Target: the bacterial molybdopterin synthase sulfur carrier subunit.

Target sequence: MPVVWIPSLMRALTDNRDQICVDGETLREVVQNLEAKHPGIRGRVIEDDRIKPGLAVSINGEVTNDGLRARVTANDEIHFVAAISGGSHRRA

Starting nanobody (VHH), numbered sequentially along the chain: EVQLVESGGGVVQPGRSLRLSCAASGFTFSRYVMHWVRQAPGKGLEWIGNIWPFGISHYNPSLKSLVTISRDDSTNTLYLQMNSLRAEDTAIYYCARMFHYFSGSGYWGKGTLVTVSS

Structure prediction before any mutation:
Amino acid sequence: MPVVWIPSLMRALTDNRDQICVDGETLREVVQNLEAKHPGIRGRVIEDDRIKPGLAVSINGEVTNDGLRARVTANDEIHFVAAISGGSHRRA
Amino acid sequence: EVQLVESGGGVVQPGRSLRLSCAASGFTFSRYVMHWVRQAPGKGLEWIGNIWPFGISHYNPSLKSLVTISRDDSTNTLYLQMNSLRAEDTAIYYCARMFHYFSGSGYWGKGTLVTVSS
């Protein structure tokens, strides 16, 4: 199963878990399945059928322009981070 | 072939600053999250921080005030600036392109030794 690393700003929706395993072959499917387990997550990640502006995503450390169509395999790690201009935000 | 080559290590006095470099090749550097990790003698791996494309960085809370990570995508180079070095900062410093910073999976350099000693 892919592993989704939950940023601190979203952990209230995942019972303070920082890692959630969910199935999916695309990032869209992973977010849909994550929403089914933890209602409210989709609204924090998706806006207007796209990854929310100001949110960055990596799959196995690679950031691509594929958005929600990005392919995901069972061994992938998915990270979300707030992509705030000019700053950094701690993630653990 | 993915290659990561660290440089800039050596012996340095306490209280001094040091900048380490990591030359990357064999992949599209500008698309990857890059990490710095260190290992002190007789200790486990300690994550220092990472930097995402476009310059978004994150740090180990215990090191945040002492380190700055930067990248130059035009030269495929990752940097670690360390300030106010102390003896406990003696370690082998690695740059890495990791899938999971916790497990150490991915591609690593051979490391560069930093010794902080008077």
């Amino acid at each position: 199963m892919p592993v989704v690393w939950i940023p601190s700003l979203m952990r209230a929706l995942t019972d303070n878990r920082d890692q959630i395993c969910v199935d999916g072959e695309t990032l869209r499917e992973v977010v849909q399945n994550l929403e089914a387990k933890h209602p409210g997550i989709r609204g924090r990640v998706i806006e207007d059928d796209r990854i929310k502006p100001g949110l960055a995503v990596s799959i196995n450390g690679e950031v691509t322009n594929d958005g929600l169509r990005a392919r995901v395999t069972a061994n992938d790690e998915i990270h979300f981070v707030a992509a705030i201009s000019g700053g950094s935000h701690r993630r653990a | 072939e993915v290659q990561l080559v660290e440089s800039g290590g050596g012996v340095v006095q306490p209280g001094r600053s040091l900048r380490l470099s990591c030359a990357a090749s064999g992949f599209t550097f500008s698309r990857y999250v890059m990490h710095w990790v260190r290992q002190a003698p007789g200790k486990g791996l300690e994550w220092i921080g990472n930097i995402w494309p476009f310059g978004i960085s994150h740090y180990n809370p215990s090191l945040k005030s002492l380190v700055t990570i930067s990248r130059d995508d035009s030269t495929n180079t990752l940097y670690l600036q360390m300030n106010s070095l102390r003896a406990e900062d003696t370690a082998i410093y690695y740059c890495a392109r990791m899938f999971h910073y916790f497990s150490g999976s991915g591609y690593w350099g051979k490391g560069t030794l930093v010794t902080v000693s008077s």

All structures and effects on binding were computed, not measured.

## Round 1: Y32Q and Y59W

The binder mutations Y32Q in CDR1 and Y59W in CDR2 were predicted to impair binding. Y32 had packed against target G61 and E62 and hydrogen-bonded to E62, whereas Y59 only grazed target R90. The variant could not be placed reliably. Losing the Y32 ring was the likelier cause, though neither mutation was isolated.

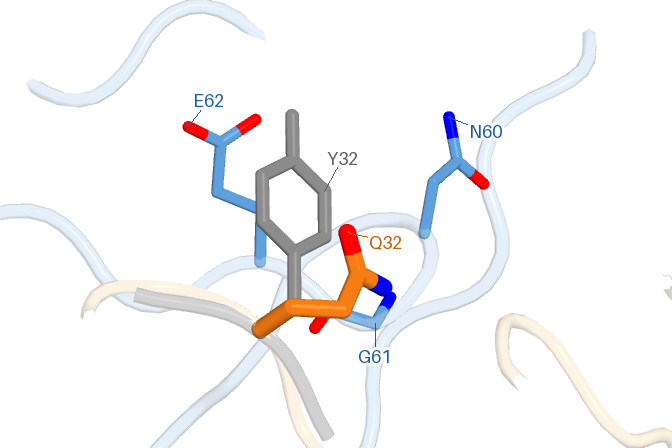
Y32Q near target N60, G61 and E62, with the old side chain gray, the new one orange and target residues blue. The close-ups each come from a single predicted structure, whose polar contacts are dashed; some don't hold up in repeat predictions, and the text doesn't count them.

## Round 2: W52F and S57T

With W52F and S57T in CDR2, predicted affinity was lower. W52 had covered target A56, V57, S58, V63, H79 and V81, while S57 scarcely reached target H89. No dependable pose emerged, but phenylalanine may be too small for this largely nonpolar patch.

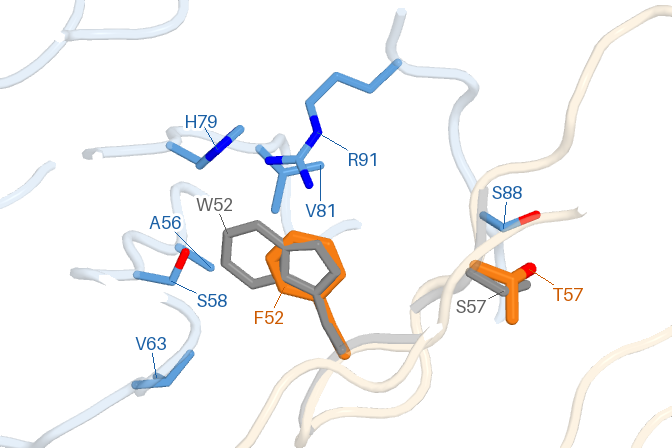
W52F and S57T overlaid on the baseline pose, near target A56, V63, H79 and V81.

## Round 3: Y32R

The single mutation Y32R underperformed in silico. Arginine could in principle pair with target E62, but the model settled on no clear binding mode. A flexible cation apparently could not replace the ring lying against target G61 and E62.

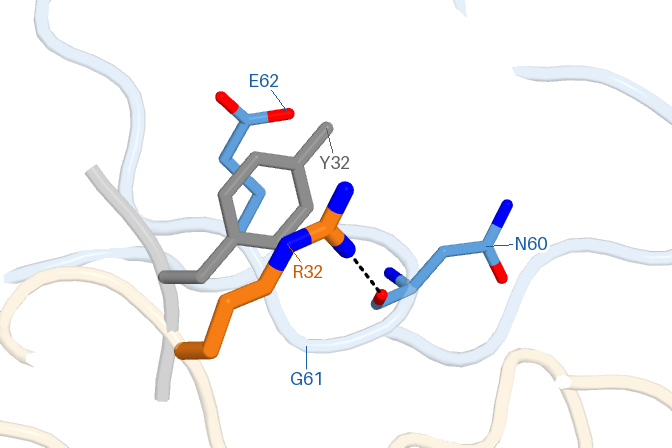
Y32R beside target N60, G61 and E62.

## Round 4: Y32F and W52F

Predicted binding was weaker when Y32F and W52F were combined. The first removed the hydroxyl bonded to target E62, and the second shrank the ring covering the target's strands. With the pose uncertain, their effects could not be separated.

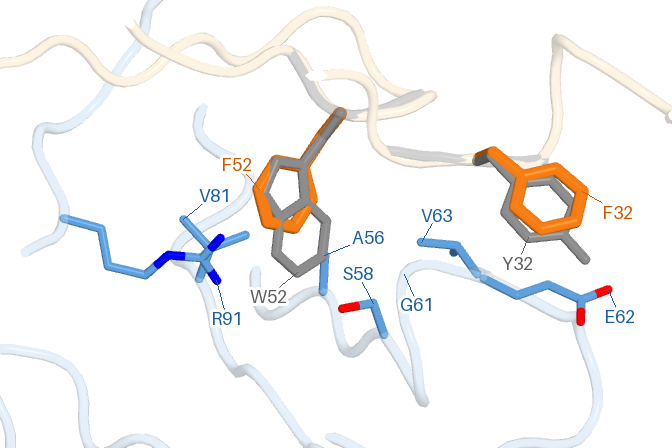
W52F and Y32F overlaid on the baseline pose, near target A56, G61, E62 and V81.

## Round 5: V33T and N50D

Pairing V33T in CDR1 with N50D in CDR2 was computed to be unfavorable. V33 had shared a backbone hydrogen bond with target G61, and N50 had no consistent partner. Threonine can make the same backbone bond, and without a reliable pose the contacts left the result unexplained.

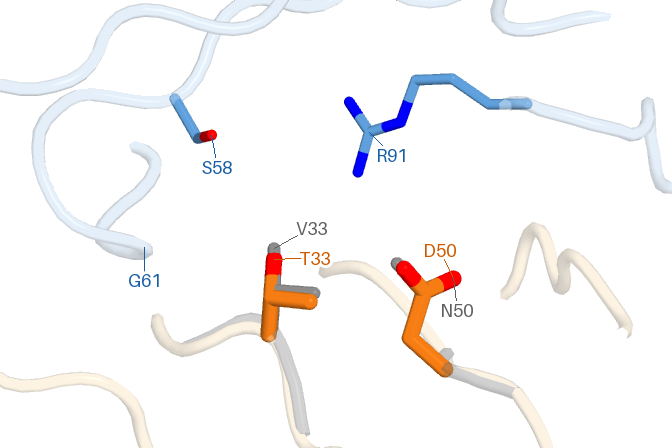
V33T and N50D superimposed on the baseline pose, with target S58, G61 and R91.

## Round 6: H100L and S105G

The CDR3 mutations H100L and S105G lowered predicted affinity, so the starting design remained the baseline. H100 had rested on target W5, while S105 made no lasting contact. The variant's placement was uncertain, but leucine may suit that tryptophan less well than a flat ring does.

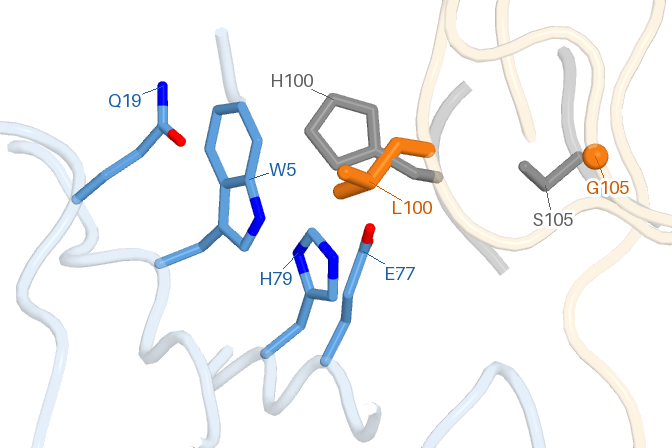
H100L and S105G overlaid on the baseline pose, near target W5, E77 and H79.

## Round 7: Y32F

On its own, Y32F was predicted to improve binding and entered the baseline. F32 kept the packing against target G61 and E62 without the hydrogen bond, suggesting that the ring mattered more than the hydroxyl. In CDR3, F102 replaced H100 against target W5. This result implicated W52F as the liability in round 4.

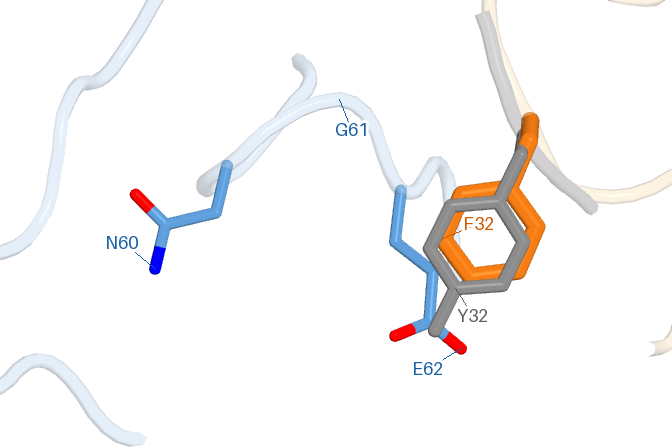
Y32F beside target N60, G61 and E62.

## Round 8: F32L and F99Y

Predicted binding was far weaker with F32L in CDR1 and F99Y in CDR3. Leucine removed the ring facing target G61 and E62, while tyrosine added a hydroxyl where F99 had brushed target N60 and E77. No convincing pose was found, and either mutation could have been responsible.

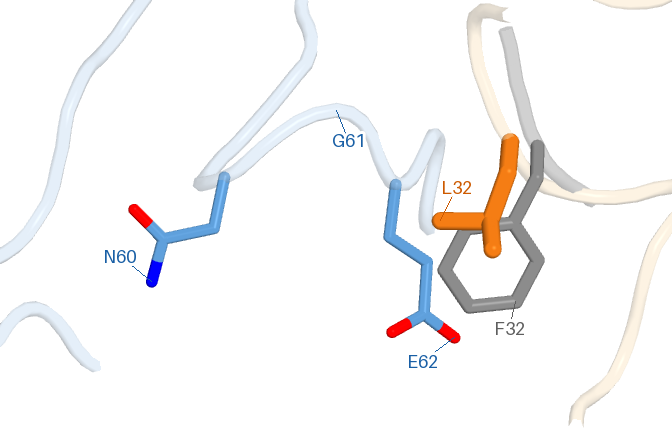
F32L with target N60, G61 and E62.

## Round 9: F54M

In CDR2, F54M was computed to be unfavorable. F54 had leaned on target A56, whereas methionine held no stable contact. A rigid ring probably filled this edge of the nonpolar patch better than a flexible chain.

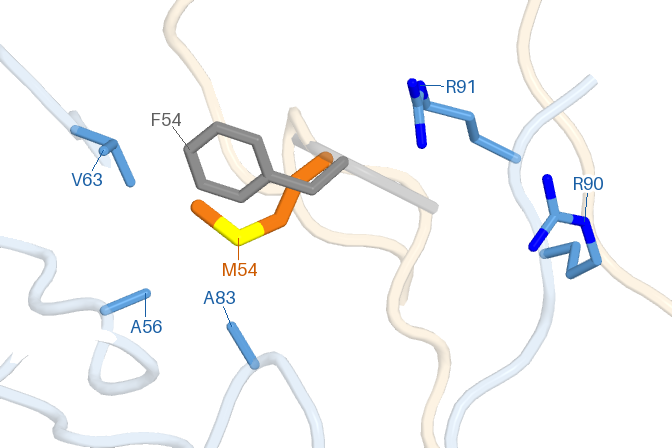
F54M near target A56, V63 and A83.

## Round 10: F99K and Y101Q

The CDR3 pair F99K and Y101Q outperformed the baseline in silico, and both were kept. Where F99 had only skimmed target N60 and E77, K99 packed against both and hydrogen-bonded to the target N75 backbone. Q101 gave up a marginal contact with target E77.

The pose shifted: binder H100 moved from target E77 to W5 and H79, and binder S103 gained a hydrogen bond to E77. Lysine plausibly suited this polar, acidic site, although its contribution was not isolated.

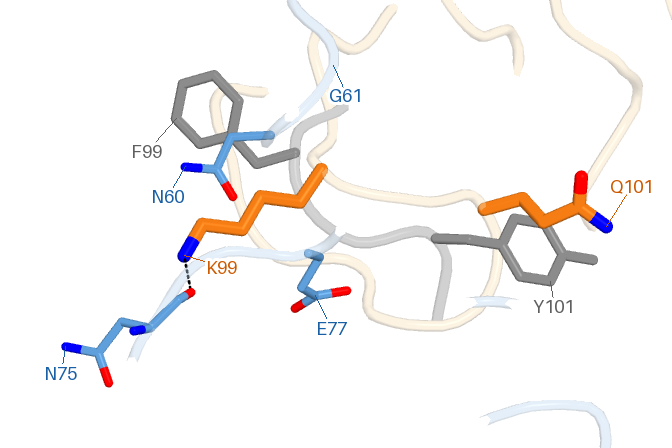
F99K and Y101Q near target N60, N75 and E77.

## Round 11: R31L

R31L in CDR1 was predicted to impair binding severely. R31 had formed a salt bridge with target E62 and a backbone hydrogen bond with target V63. The variant had no well-defined pose, probably because leucine cannot supply the charge pairing.

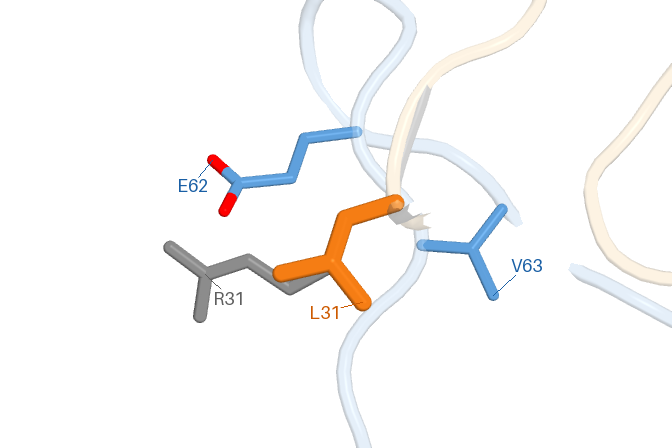
R31L superimposed on the baseline pose, beside target E62 and V63.

## Round 12: F32Y and H100G

Predicted affinity was lower for F32Y with H100G. Y32 regained its hydrogen bond to target E62, but glycine lost the histidine's packing against target W5 and H79. Binder F102 and S103 also lost their contacts, and new ones from K99 and Q101 apparently did not compensate.

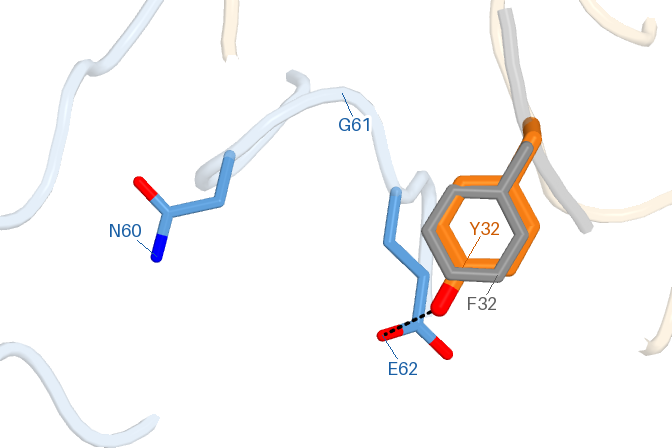
F32Y beside target N60, G61 and E62.

## Round 13: K99N and F102I

Together, K99N and F102I in CDR3 underperformed by a wide margin in silico. N99 still lay against target N60 and E77 but hydrogen-bonded to N60 instead of N75, and I102 lost the contact with target W5. The pose shifted, separating binder F54 from target A56 and binder S103 from target E77. Both replacements may have lacked the necessary reach.

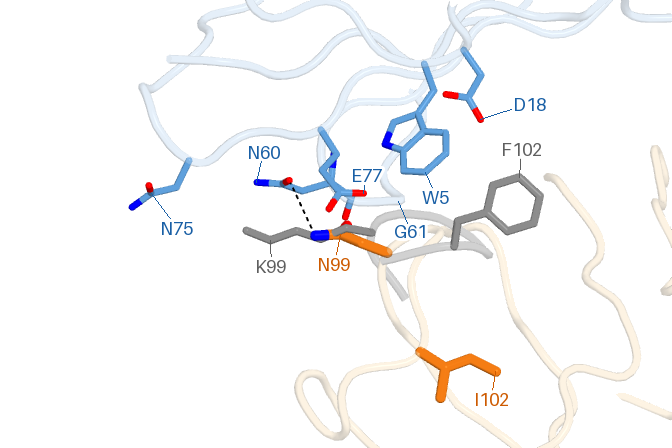
K99N and F102I near target W5, N60, N75 and E77.

## Round 14: I56L and H58D

Predicted binding was stronger with I56L and H58D in CDR2, and both joined the baseline. L56 packed against target A83 as isoleucine had, while D58 lost the histidine's contacts with target V81 and A92. These contacts did not explain the gain.

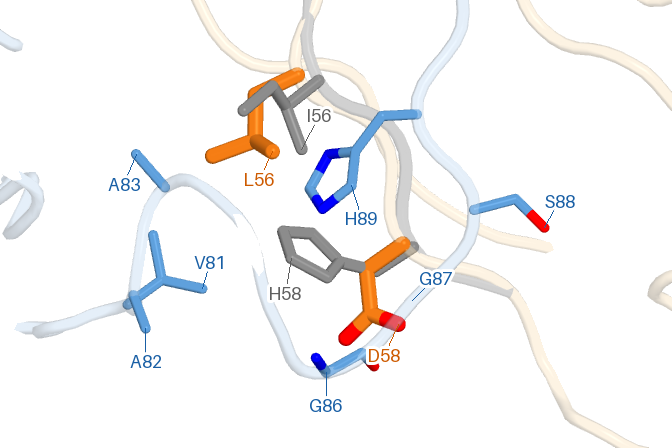
I56L and H58D near target V81, A82 and A83.

## Round 15: V33I and F102R

V33I in CDR1 and F102R in CDR3 raised predicted affinity and were carried forward. I33 preserved the packing and backbone hydrogen bond with target G61. R102 stayed against target W5 and added a salt bridge to target D18. Arginine's ability to lie on a ring while pairing with an acid may explain the gain, though V33I could also have contributed.

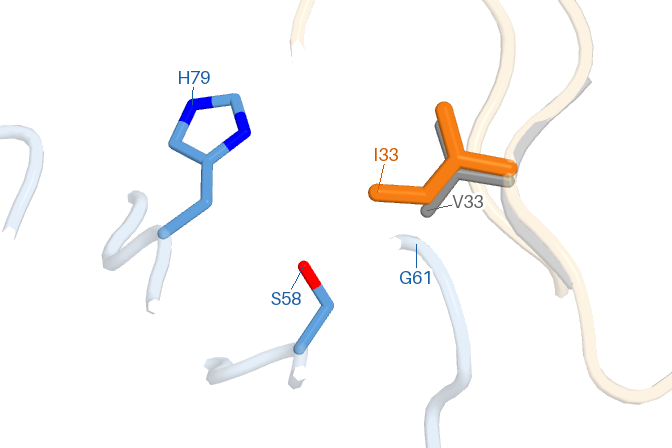
V33I with target S58, G61 and H79.

## Round 16: S57T and K99G

The combination of S57T and K99G was computed to be strongly unfavorable. Neither residue at binder position 57 engaged the target consistently. G99 lost the hydrogen bond to target N75 and only grazed N60, G61 and E77, making removal of the lysine the likelier cause.

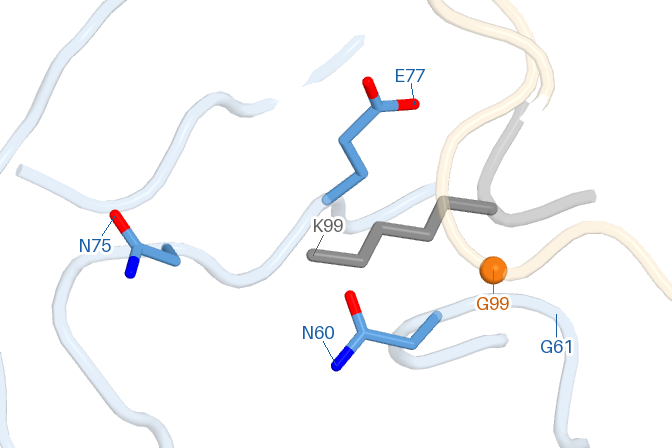
K99G near target N60, N75 and E77.

## Round 17: F32Y and H100N

With F32Y and H100N, predicted affinity was much lower. Y32 again hydrogen-bonded to target E62, and N100 stayed on target W5 but exchanged H79 for E77. Binder W52 also lost target H79, and binder S103 its bond to E77. Histidine may help organize this region, although round 7 suggested that F32Y also carried a cost.

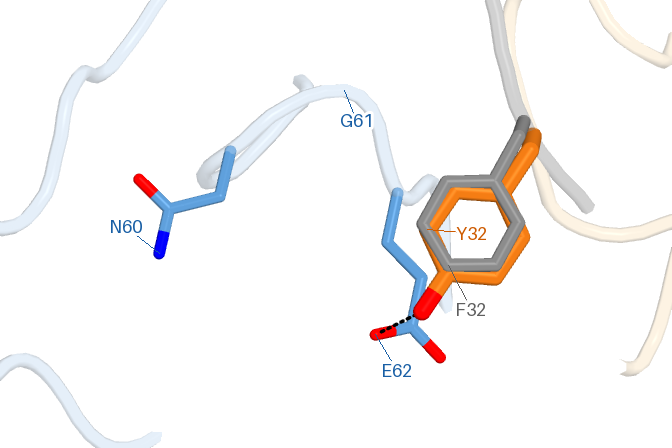
F32Y with target N60, G61 and E62.

## Round 18: W52F and K99T

W52F with K99T was predicted to impair binding greatly. F52 retained only target H79 and V81 from the tryptophan's broad footprint, and T99 retained only target N60. Binder H100 moved toward target N75 and E77, and binder R102 lost its salt bridge. Both smaller side chains seemed to leave their sites underfilled.

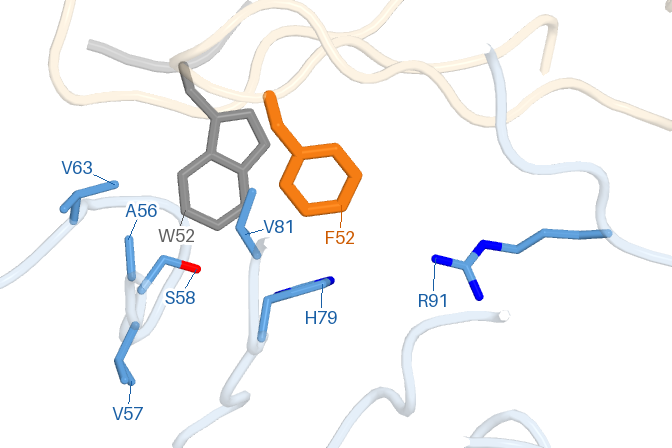
W52F near target A56, V57, S58, V63, H79 and V81.

## Round 19: K99D and R102K

Predicted binding was far weaker after K99D and R102K in CDR3. D99 lost the bond to target N75 and put a negative charge near target E77, where repulsion was likely. K102 kept a positive charge but lost the salt bridge to target D18 and scarcely reached W5. Binder H100 also left target W5 and H79.

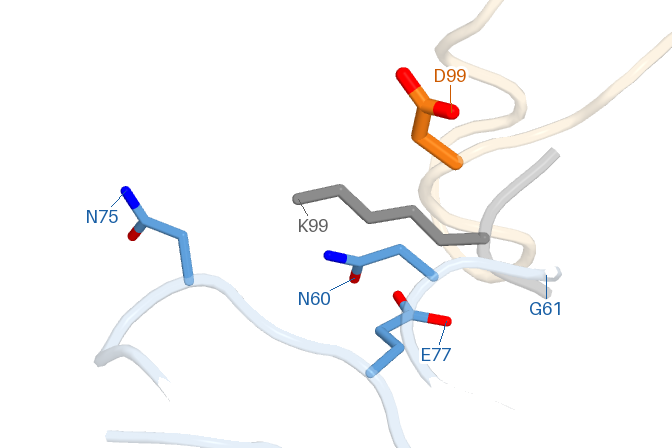
K99D near target N60, N75 and E77.

## The best design and the target's preferences

The best design, from round 15, carried Y32F, V33I, I56L, H58D, F99K, Y101Q and F102R. Its interface was modelled with confidence, and its predicted binding was far stronger than that of the starting design.

Final sequence: EVQLVESGGGVVQPGRSLRLSCAASGFTFSRFIMHWVRQAPGKGLEWIGNIWPFGLSDYNPSLKSLVTISRDDSTNTLYLQMNSLRAEDTAIYYCARMKHQRSGSGYWGKGTLVTVSS

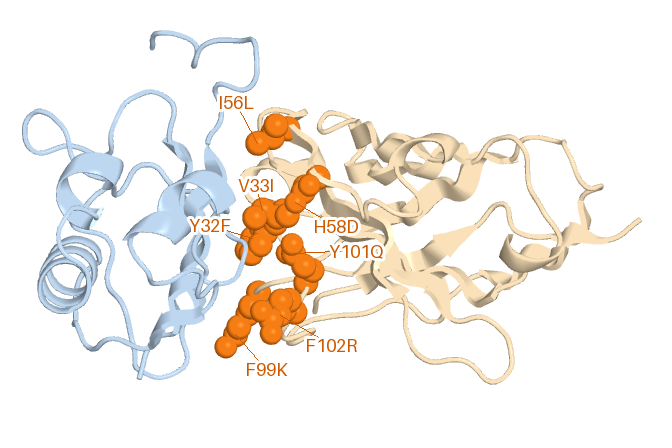
The final complex, with the target pale blue, the binder pale orange and side chains that differ from the start as orange spheres.

Along the target's G61–V63 loop, the predictions favored a CDR1 with R31 to pair with target E62, phenylalanine at 32, and backbone hydrogen bonds from positions 31 and 33. Over the largely nonpolar patch around target A56, V63 and V81, they favored the broad ring of binder W52, flanked by hydrophobic P53, F54 and L56.

In CDR3, they favored long cations and polar contacts: K99 at target N60, N75 and E77, H100 on target W5 and H79, R102 between target W5 and D18, and S103 bonded to target E77.

Single mutations argued against leucine at binder position 31, arginine or tyrosine at 32, and methionine at 54. With less certainty, because the mutations came in pairs, the predictions also disfavored a smaller ring at 52, a short or acidic residue at 99, replacement of H100, and isoleucine or lysine at 102.